Designing an antibody Fv against a secretion system C-terminal sorting domain-containing protein from Ignavibacteriota

Target (residues unprefixed): MKFYLEQNYPNPFNPSTTIEYKIPDDSFVSLIVYDILGREVKTLVNQQQKPGSYKVLMDGGSLASGTYFYRINYGNKIISRKMLLIK

Starting Fv (heavy chain H: and light chain L:, each numbered sequentially): VH: EVQLVQSGAEVKKPGESLKISCKGSGYTSTFYNIGWVRQMPGKGLEWMGVIHLEFSETRYSPSFQGQVTISADKSISTAYLQWSSLKASDTAMYYCARQEFPGGPGPSKREKYVWGKGTTVTVSS VL: QSVLTQPPSASGTPGQRVTISCSGSSSNIGSNSVYWYQQLPGTAPKLFIYRNKPANSGVPDRFSGSKSGTSASLAISGLRSEDEADYYCAAYDDDIGMRVFGTGTKVTVL

Modelled complex:
């Protein structure tokens, strides 16, 4: 199993989408959503996690339409993707 | 250590084009914004716009929308600011600043900027 | 069009306390954190104050900030000749969707 971050689905989304990722080893994991100006708008994951595949709901109900970034940290490794909220 | 290296001073005539650069010494990630700041002679600081280095997502301050183009080449960790036709009023110092995205298991959630030393642009007949 | 207004200048003698005001609105200072930058002549700006406190250990404790409603203030206690610089407040503006700077204040040490 490799460290992997999937593109959110659906994308574009309204107001909710699912983010999937895979963790190969025990590690502290963070998954944070940012707006284009670099402000943290949601923290979806911030905890120790065991190896496995994970699905996380991203609820954009309180957010304005626009482009958002999500970044996962797994140890010293990062993967990031963008997503589009259209309300 | 993170550094931003800006291209050298420019002396230009009205109507000429120009592209100036801001190169980062980033080793681990391109997940950050580069912002451009103008300072006209004897005047204050003005945000012009930002670009995400990884995704090239761009935002302009309203007064600069349509006046300049901000772009990036993530393969060389470089952001650009360009004019298609310079005016005398473009004479200014131009800074770039690297905005790190906060969060993760790190100790601080403070917004941080690393600043370049600036590029002087002089536009005169 | 400036969104944050500062006095154009302020002065004091060595050892005095100098304050610099920064007036904004509900969309910027009223809703968001305030930053203060120092710009020494011929150099890039440097972040001095974040959320009313020195931004890092290289910033003297004699620099501090305060915020009330839609206004903010920078205070320099024990003014020194090396404090002679331009000072800018800044904040995100929710309506503009960008960070904005104040008009700037030149501090002179007499």
């Amino acid at each position: 199993m490799k460290f992997y971050l999937e593109q959110n689905y659906p994308n574009p989304f309204n107001p909710s989408t699912t983010i999937e990722y895979k963790i190969p080893d025990d590690s502290f994991v963070s998954l944070i959503v940012y707006d284009i100006l670099g402000r943290e708008v949601k923290t979806l994951v911030n905890q120790q996690q065991k190896p496995g595949s994970y699905k996380v709901l991203m609820d954009g109900g309180s957010l304005a339409s626009g482009t958002y970034f999500y970044r996962i940290n797994y140890g010293n490794k990062i993967i990031s993707r963008k997503m589009l909220l259209i309300k | 250590e993170v550094q931003l290296v800006q291209s050298g001073a420019e002396v230009k005539k009205p109507g000429e084009s120009l592209k100036i650069s801001c190169k980062g010494s980033g080793y681990t990630s391109t997940f950050y914004n580069i912002g451009w700041v103008r300072q006209m002679p004897g005047k204050g600081l003005e945000w012009m716009g930002v670009i995400h280095l990884e995704f090239s997502e761009t935002r302009y301050s309203p007064s600069f929308q349509g006046q300049v183009t901000i772009s990036a080449d993530k393969s060389i960790s470089t952001a650009y600011l360009q004019w298609s036709s310079l005016k005398a009023s473009d004479t200014a110092m131009y800074y770039c600043a690297r905005q790190e995205f906060p969060g993760g298991p790190g100790p601080s959630k403070r917004e941080k900027y690393v600043w370049g030393k600036g590029t002087t642009v002089t536009v005169s007949s | 069009q400036s969104v944050l207004t500062q006095p154009p200048s302020a002065s004091g003698t060595p050892g005095q306390r100098v304050t610099i005001s920064c007036s904004g609105s509900s969309s910027n200072i009223g809703s968001n954190s305030v930053y203060w930058y120092q710009q020494l002549p011929g150099t890039a700006p440097k972040l001095f104050i974040y959320r009313n406190k020195p931004a890092n250990s290289g910033v003297p404790d004699r620099f501090s900030g305060s915020k009330s409603g839609t206004s903010a203030s920078l205070a320099i206690s024990g003014l020194r000749s090396e404090d002679e610089a331009d000072y800018y407040c800044a904040a995100y503006d929710d309506d503009i969707g960008m960070r904005v700077f104040g008009t700037g204040t030149k501090v002179t040490v007499l």

All structures and binding changes here are a model's predictions of the interface, and none is a measurement.

1. What happens with E to F at position H:57, R to S at H:59 and G to S at L:97? Result: computed binding drops sharply. In the parent, H:E57 of CDR-H2 forms a salt bridge with target K82, and H:R59 lies against target I36. Phenylalanine cannot pair with lysine, which may matter, but the mutant has no reliable pose to inspect.

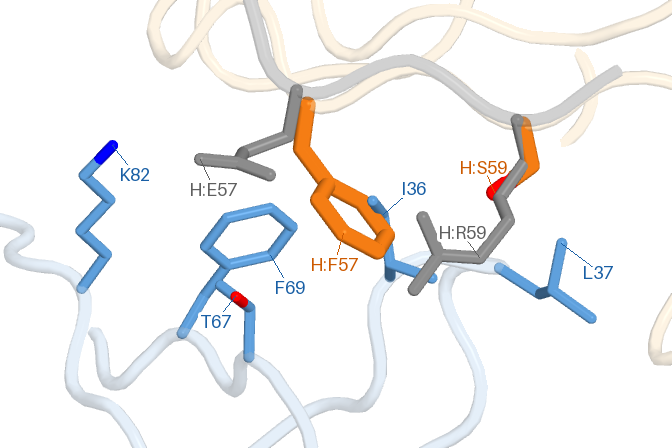
E to F at H:57 and R to S at H:59, overlaid on the parent's pose, with old side chains gray, new ones orange and target I36, F69 and K82 blue. Dashes in these pictures mark polar contacts in a single prediction; the text goes by what most predictions agree on, which may be fewer bonds.

2. How about F to P at H:31, Y to F at L:92 and G to D at L:97? Result: this is a far poorer predicted binder. The model cannot place it confidently. Two likely costs are the CDR-H1 ring of H:F31, which nestles among Y34, F69, R71 and S80, and the hydrogen bond from L:Y92 to the L37 backbone.

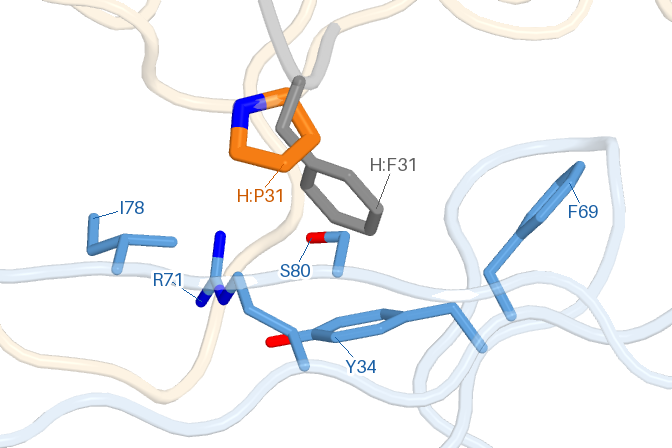
F to P at H:31, with target Y34, F69, R71 and S80.

3. What of E to D at H:57, P to Y at H:105 and G to P at L:97? Result: together they are predicted to be harmless, and the parent stays. The shorter acid still reaches K82. Contacts from H:105 to N73 and from H:R59 to I36 disappear, suggesting that neither is essential.

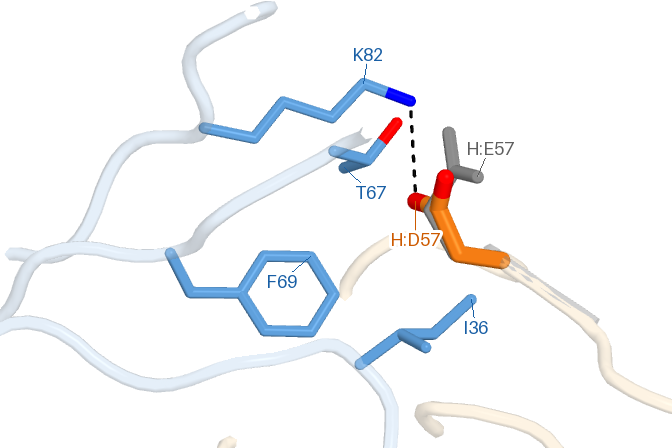
E to D at H:57, with target I36, T67, F69 and K82.

4. Where do S to D at H:29, E to D at H:57 and F to P at H:101 lead? Result: they are predicted to boost binding, and this mutant becomes the parent. H:29, which only grazed I78, gains a salt bridge to R71, while H:D57 holds K82. As the pose shifts, H:P101 in CDR-H3 gives up the old ring's contacts with Y34 and F69 and rests on G38 and R39. The L:D94 bridge to R39 and the H:P102 backbone bond to Y34 are lost. Added charge pairing or a stiffer loop could explain the gain.

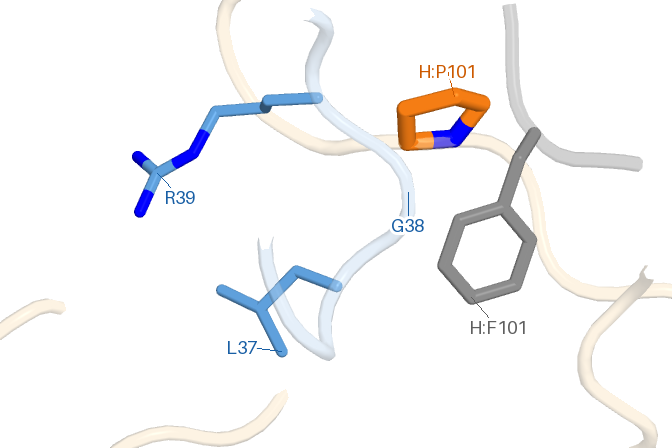
F to P at H:101, with the old binder overlaid on the new pose near target L37, G38 and R39.

5. What follows from N to W at H:33, G to S at H:106 and P to S at H:107? Result: the mutant ranks much worse. H:W33 keeps the asparagine's hydrogen bond to the I36 backbone and adds packing there. Neither CDR-H3 position had a stable contact, and H:S106 only brushes E40. The contacts leave the drop unexplained.

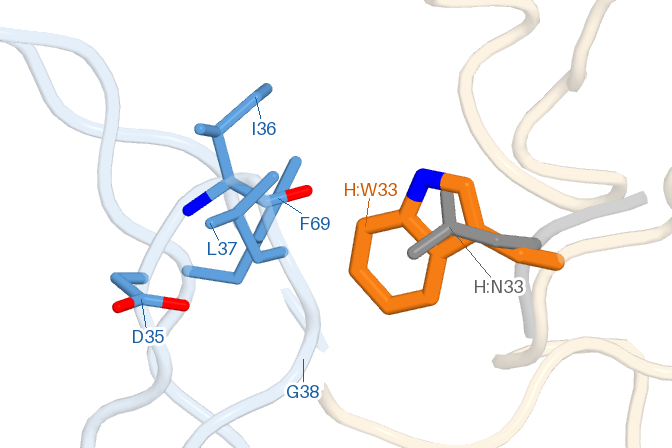
N to W at H:33, with target I36, L37, G38 and F69.

6. How do G to K at H:104, K to Y at H:109 and Y to I at L:92 fare? Result: computed binding is about level, so the parent stands. L:I92 extends the tyrosine's contact with L37 to R39, and in the shifted pose L:N32 and L:D94 also engage R39. H:K104, however, brings a positive charge near R71, perhaps cancelling these gains.

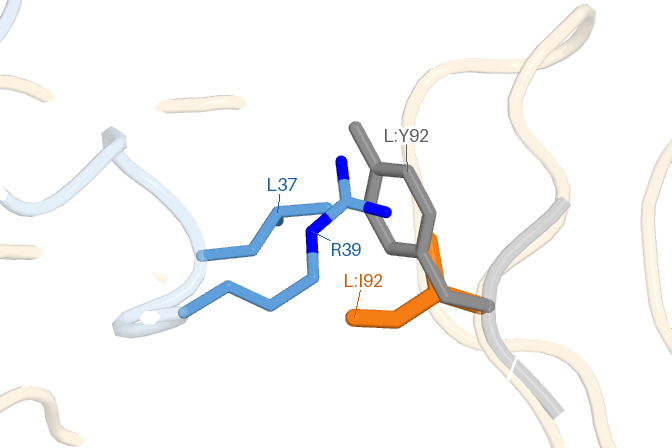
Y to I at L:92, with the old binder overlaid on the new pose near target L37 and R39.

7. And F to L at H:55, P to E at H:101 and Y to I at L:92? Result: predicted binding is greatly diminished. The Fv docks differently, with H:L55 touching T67, F69 and K82 but missing S80 and R81, which the ring covered. H:E101 gains backbone hydrogen bonds but sits near the like-charged E40. Lost packing and repulsion could both contribute.

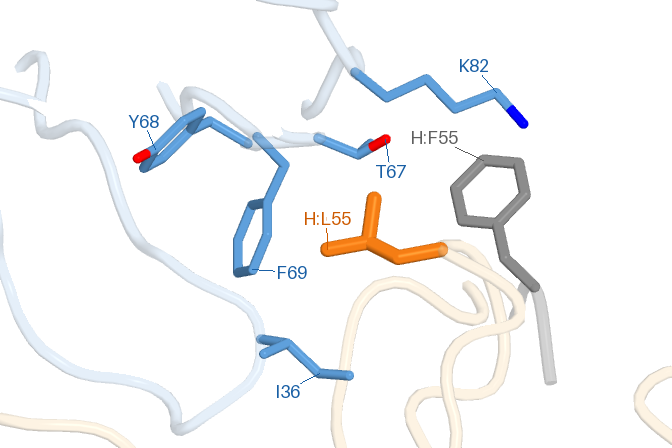
F to L at H:55, with the old binder overlaid on the new pose near target T67, F69 and K82.

8. What about F to W at H:55, R to S at H:59 and Y to H at L:92? Result: computed binding falls steeply, and no dependable pose emerges. The parent's residues meet F69 and S80 to K82, I36, and L37, respectively. Tryptophan may fit poorly in phenylalanine's place, while serine and histidine offer less nonpolar surface.

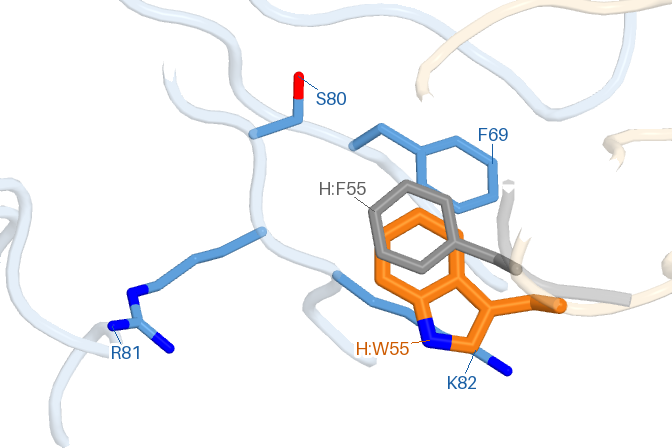
F to W at H:55, with target F69, S80, R81 and K82.

9. What comes of D to P at H:29, F to R at H:31 and D to S at H:57? Result: the combination is predicted to be very harmful. It removes the acids paired with R71 and K82, along with the ring against Y34 and F69. The Fv moves to another surface, where H:R31 meets Y9 and E20 but approaches the positive K55. A new salt bridge there apparently cannot replace the original site.

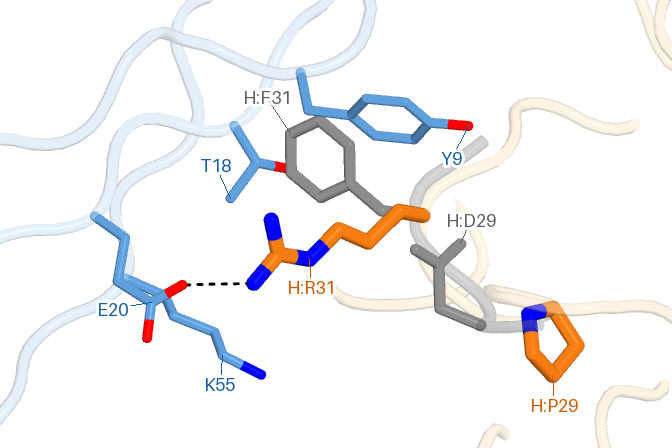
F to R at H:31 and D to P at H:29, with the old binder overlaid on the new pose near target Y9, E20 and K55.

10. How does the Fv take F to I at H:55, D to F at H:57 and P to D at H:101? Result: it ranks far worse. Its placement is uncertain, but H:55 loses its flat ring and H:57 its charge, so CDR-H2 plausibly lets go of F69 and K82.

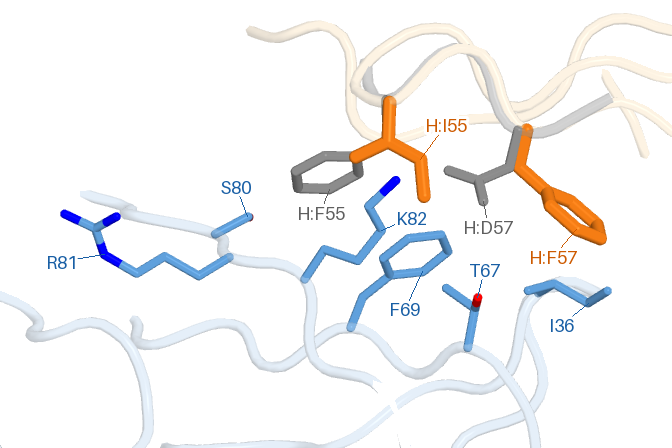
F to I at H:55 and D to F at H:57, overlaid on the parent's pose near target F69, S80, R81 and K82.

11. What do N to W at H:33, P to S at H:107 and Y to I at L:92 do? Result: computed binding goes up, giving a new parent. H:W33 retains the I36 backbone bond and spreads its large ring over Y34, L37, G38 and F69. L:I92 contacts L37 and R39, while H:S107 makes no lasting contact. The pose adjusts: H:P101 moves onto Y34 and R71, H:Q99 bonds to the G38 backbone, and H:D29 releases R71. Mutant 5 shared both heavy-chain substitutions, so their value appears to depend on having L:I92, keeping H:G106, or both.

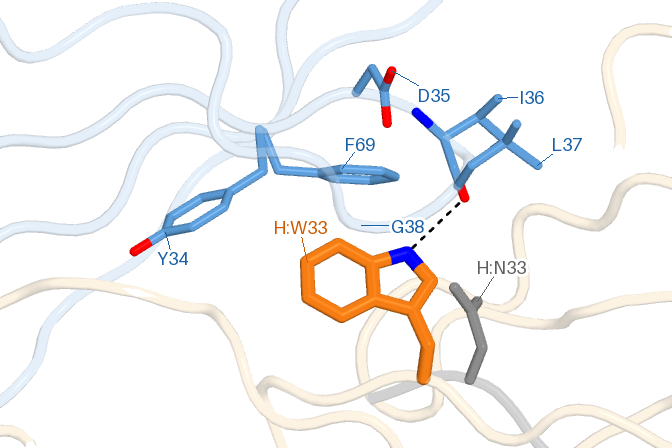
N to W at H:33, with target Y34, I36, L37, G38 and F69.

12. What if we make F to Q at H:31, T to K at H:58 and I to W at L:92? Result: a much poorer predicted binder emerges, without a trustworthy pose. H:T58 hardly met I36, so likelier causes are a polar glutamine replacing the ring beside Y34 and F69, or tryptophan crowding L37 and R39.

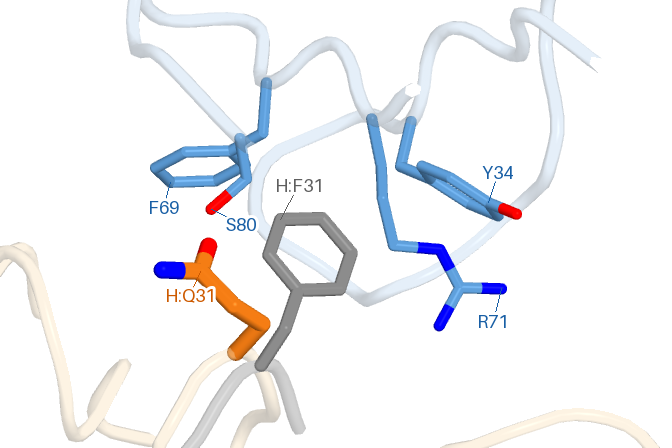
F to Q at H:31, overlaid on the parent's pose near target Y34, F69, R71 and S80.

13. How about W to N at H:33, G to D at H:103 and S to G at H:108? Result: computed binding goes down. Asparagine keeps the I36 backbone bond but loses the tryptophan's packing, and neither new CDR-H3 residue holds the target. H:Q99 loses G38, although H:D29 regains R71. This fits a role for tryptophan's bulk without isolating it.

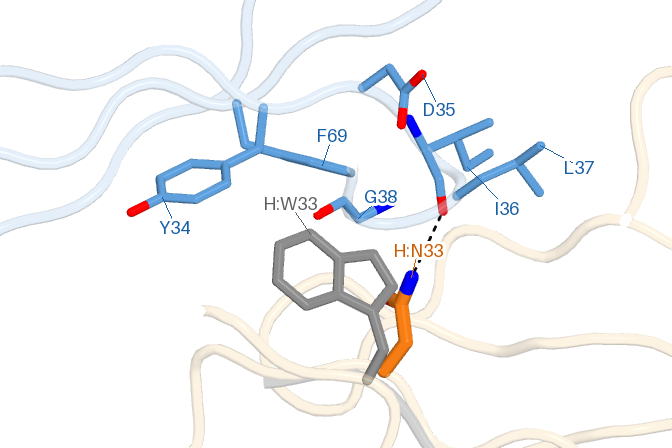
W to N at H:33, with target Y34, I36, L37, G38 and F69.

14. What of F to V at H:31, H to I at H:52 and P to N at H:102? Result: they are predicted to diminish binding. Valine reaches only S80, abandoning Y34, F69 and R71. H:N102 keeps the proline's backbone bond to Y34 but not its packing. H:I52 adds I36 to its F69 contact and H:E100 pairs with R71, seemingly too little to compensate.

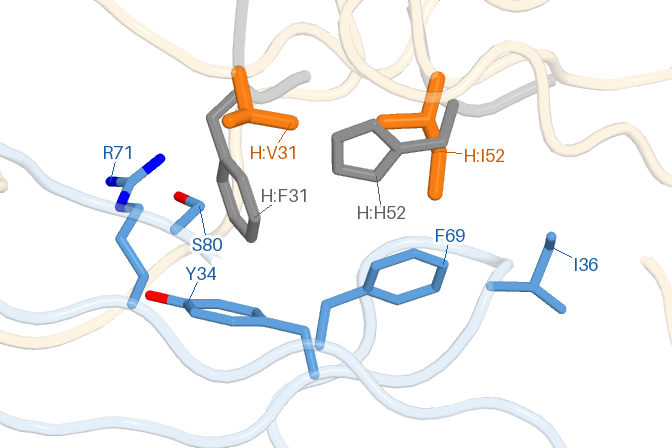
F to V at H:31 and H to I at H:52, with target Y34, I36, F69, R71 and S80.

15. Where do F to L at H:55, T to S at H:58 and P to L at H:101 leave us? Result: the mutant ranks much worse. The model finds no convincing pose. Leucines replace both the ring over F69 and the proline against Y34 and R71, suggesting that shape matters beyond hydrophobicity.

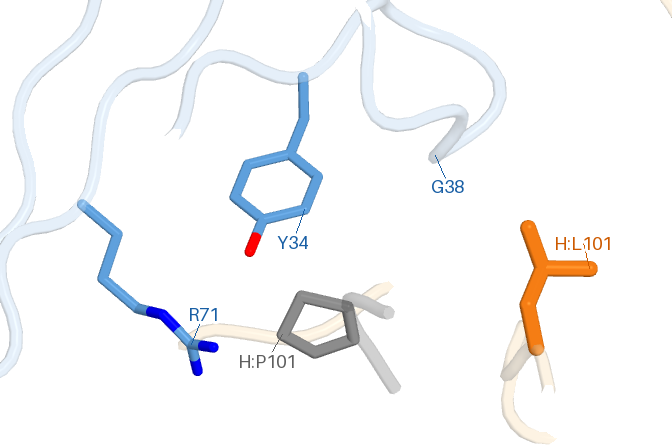
P to L at H:101, overlaid on the parent's pose near target Y34, G38 and R71.

16. What happens with F to I at H:31, F to D at H:55 and I to Y at L:92? Result: computed binding plunges. The pose is unresolved. Tyrosine occupied L:92 in earlier parents, so suspicion falls mainly on removing both rings that share F69 and S80.

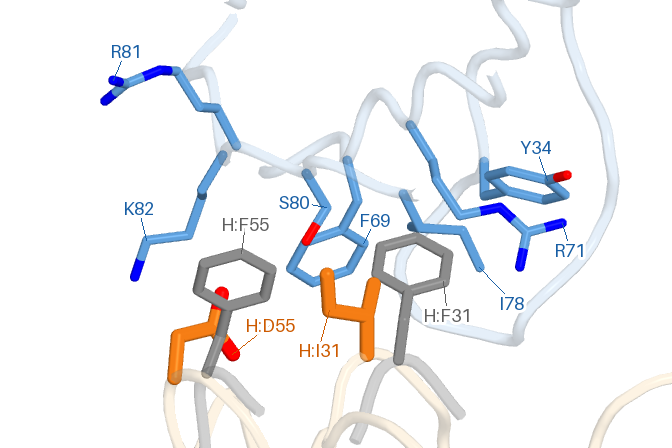
F to I at H:31 and F to D at H:55, overlaid on the parent's pose near target Y34, F69, S80 and K82.

17. And D to G at H:57, I to V at L:92 and M to V at L:98? Result: these are predicted to be strongly harmful. The valines preserve the CDR-L3 contacts, but glycine gives up F69 and the K82 salt bridge. The pose shifts, detaching H:R59 from L37, H:Q99 from G38 and H:P101 from Y34. The missing acid is the likeliest cause.

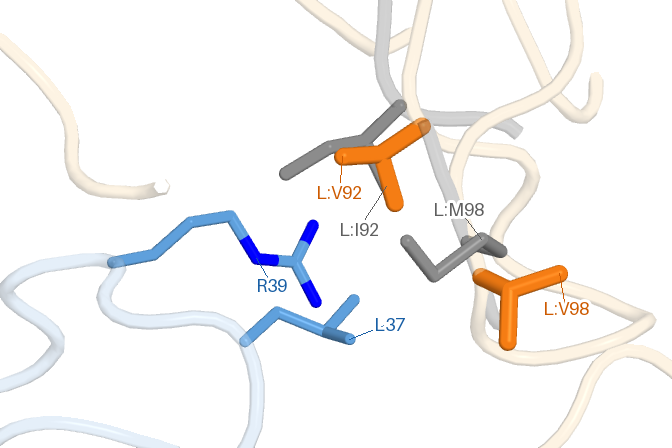
I to V at L:92 and M to V at L:98, with target L37 and R39.

Mutant 11 is the best design, carrying H:D29, H:W33, H:D57, H:P101, H:S107 and L:I92. It is a far better predicted binder than the start, with a confidently modelled interface.

Final Fv: VH: EVQLVQSGAEVKKPGESLKISCKGSGYTDTFYWIGWVRQMPGKGLEWMGVIHLEFSDTRYSPSFQGQVTISADKSISTAYLQWSSLKASDTAMYYCARQEPPGGPGSSKREKYVWGKGTTVTVSS VL: QSVLTQPPSASGTPGQRVTISCSGSSSNIGSNSVYWYQQLPGTAPKLFIYRNKPANSGVPDRFSGSKSGTSASLAISGLRSEDEADYYCAAIDDDIGMRVFGTGTKVTVL

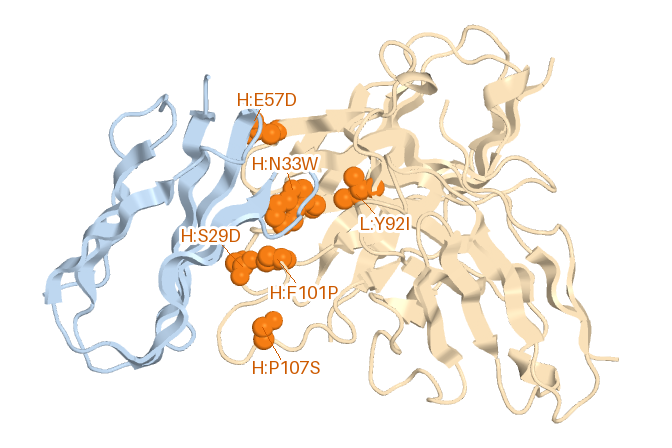
The final complex, with the target pale blue, the binder pale orange and side chains that differ from the start as orange spheres.

What does this target want? The predictions favor aromatic packing on the strand surface around Y34, F69 and S80: phenylalanine at H:31 and H:55, and tryptophan at H:33 alongside L:I92 and H:G106. They favor an acid at H:57 facing K82 and prolines at H:101 and H:102 against Y34. The I36 to R39 loop suits backbone hydrogen bonds from H:W33, H:Q99 and L:R99, isoleucine at L:92, and polar partners for R39 at L:N32 and L:D94.

They disfavor replacing either phenylalanine or removing the H:57 acid, since every such mutant ranks worse, and like charges near R71 or E40 also look unhelpful. Because substitutions always come in groups, each single-position preference remains an inference.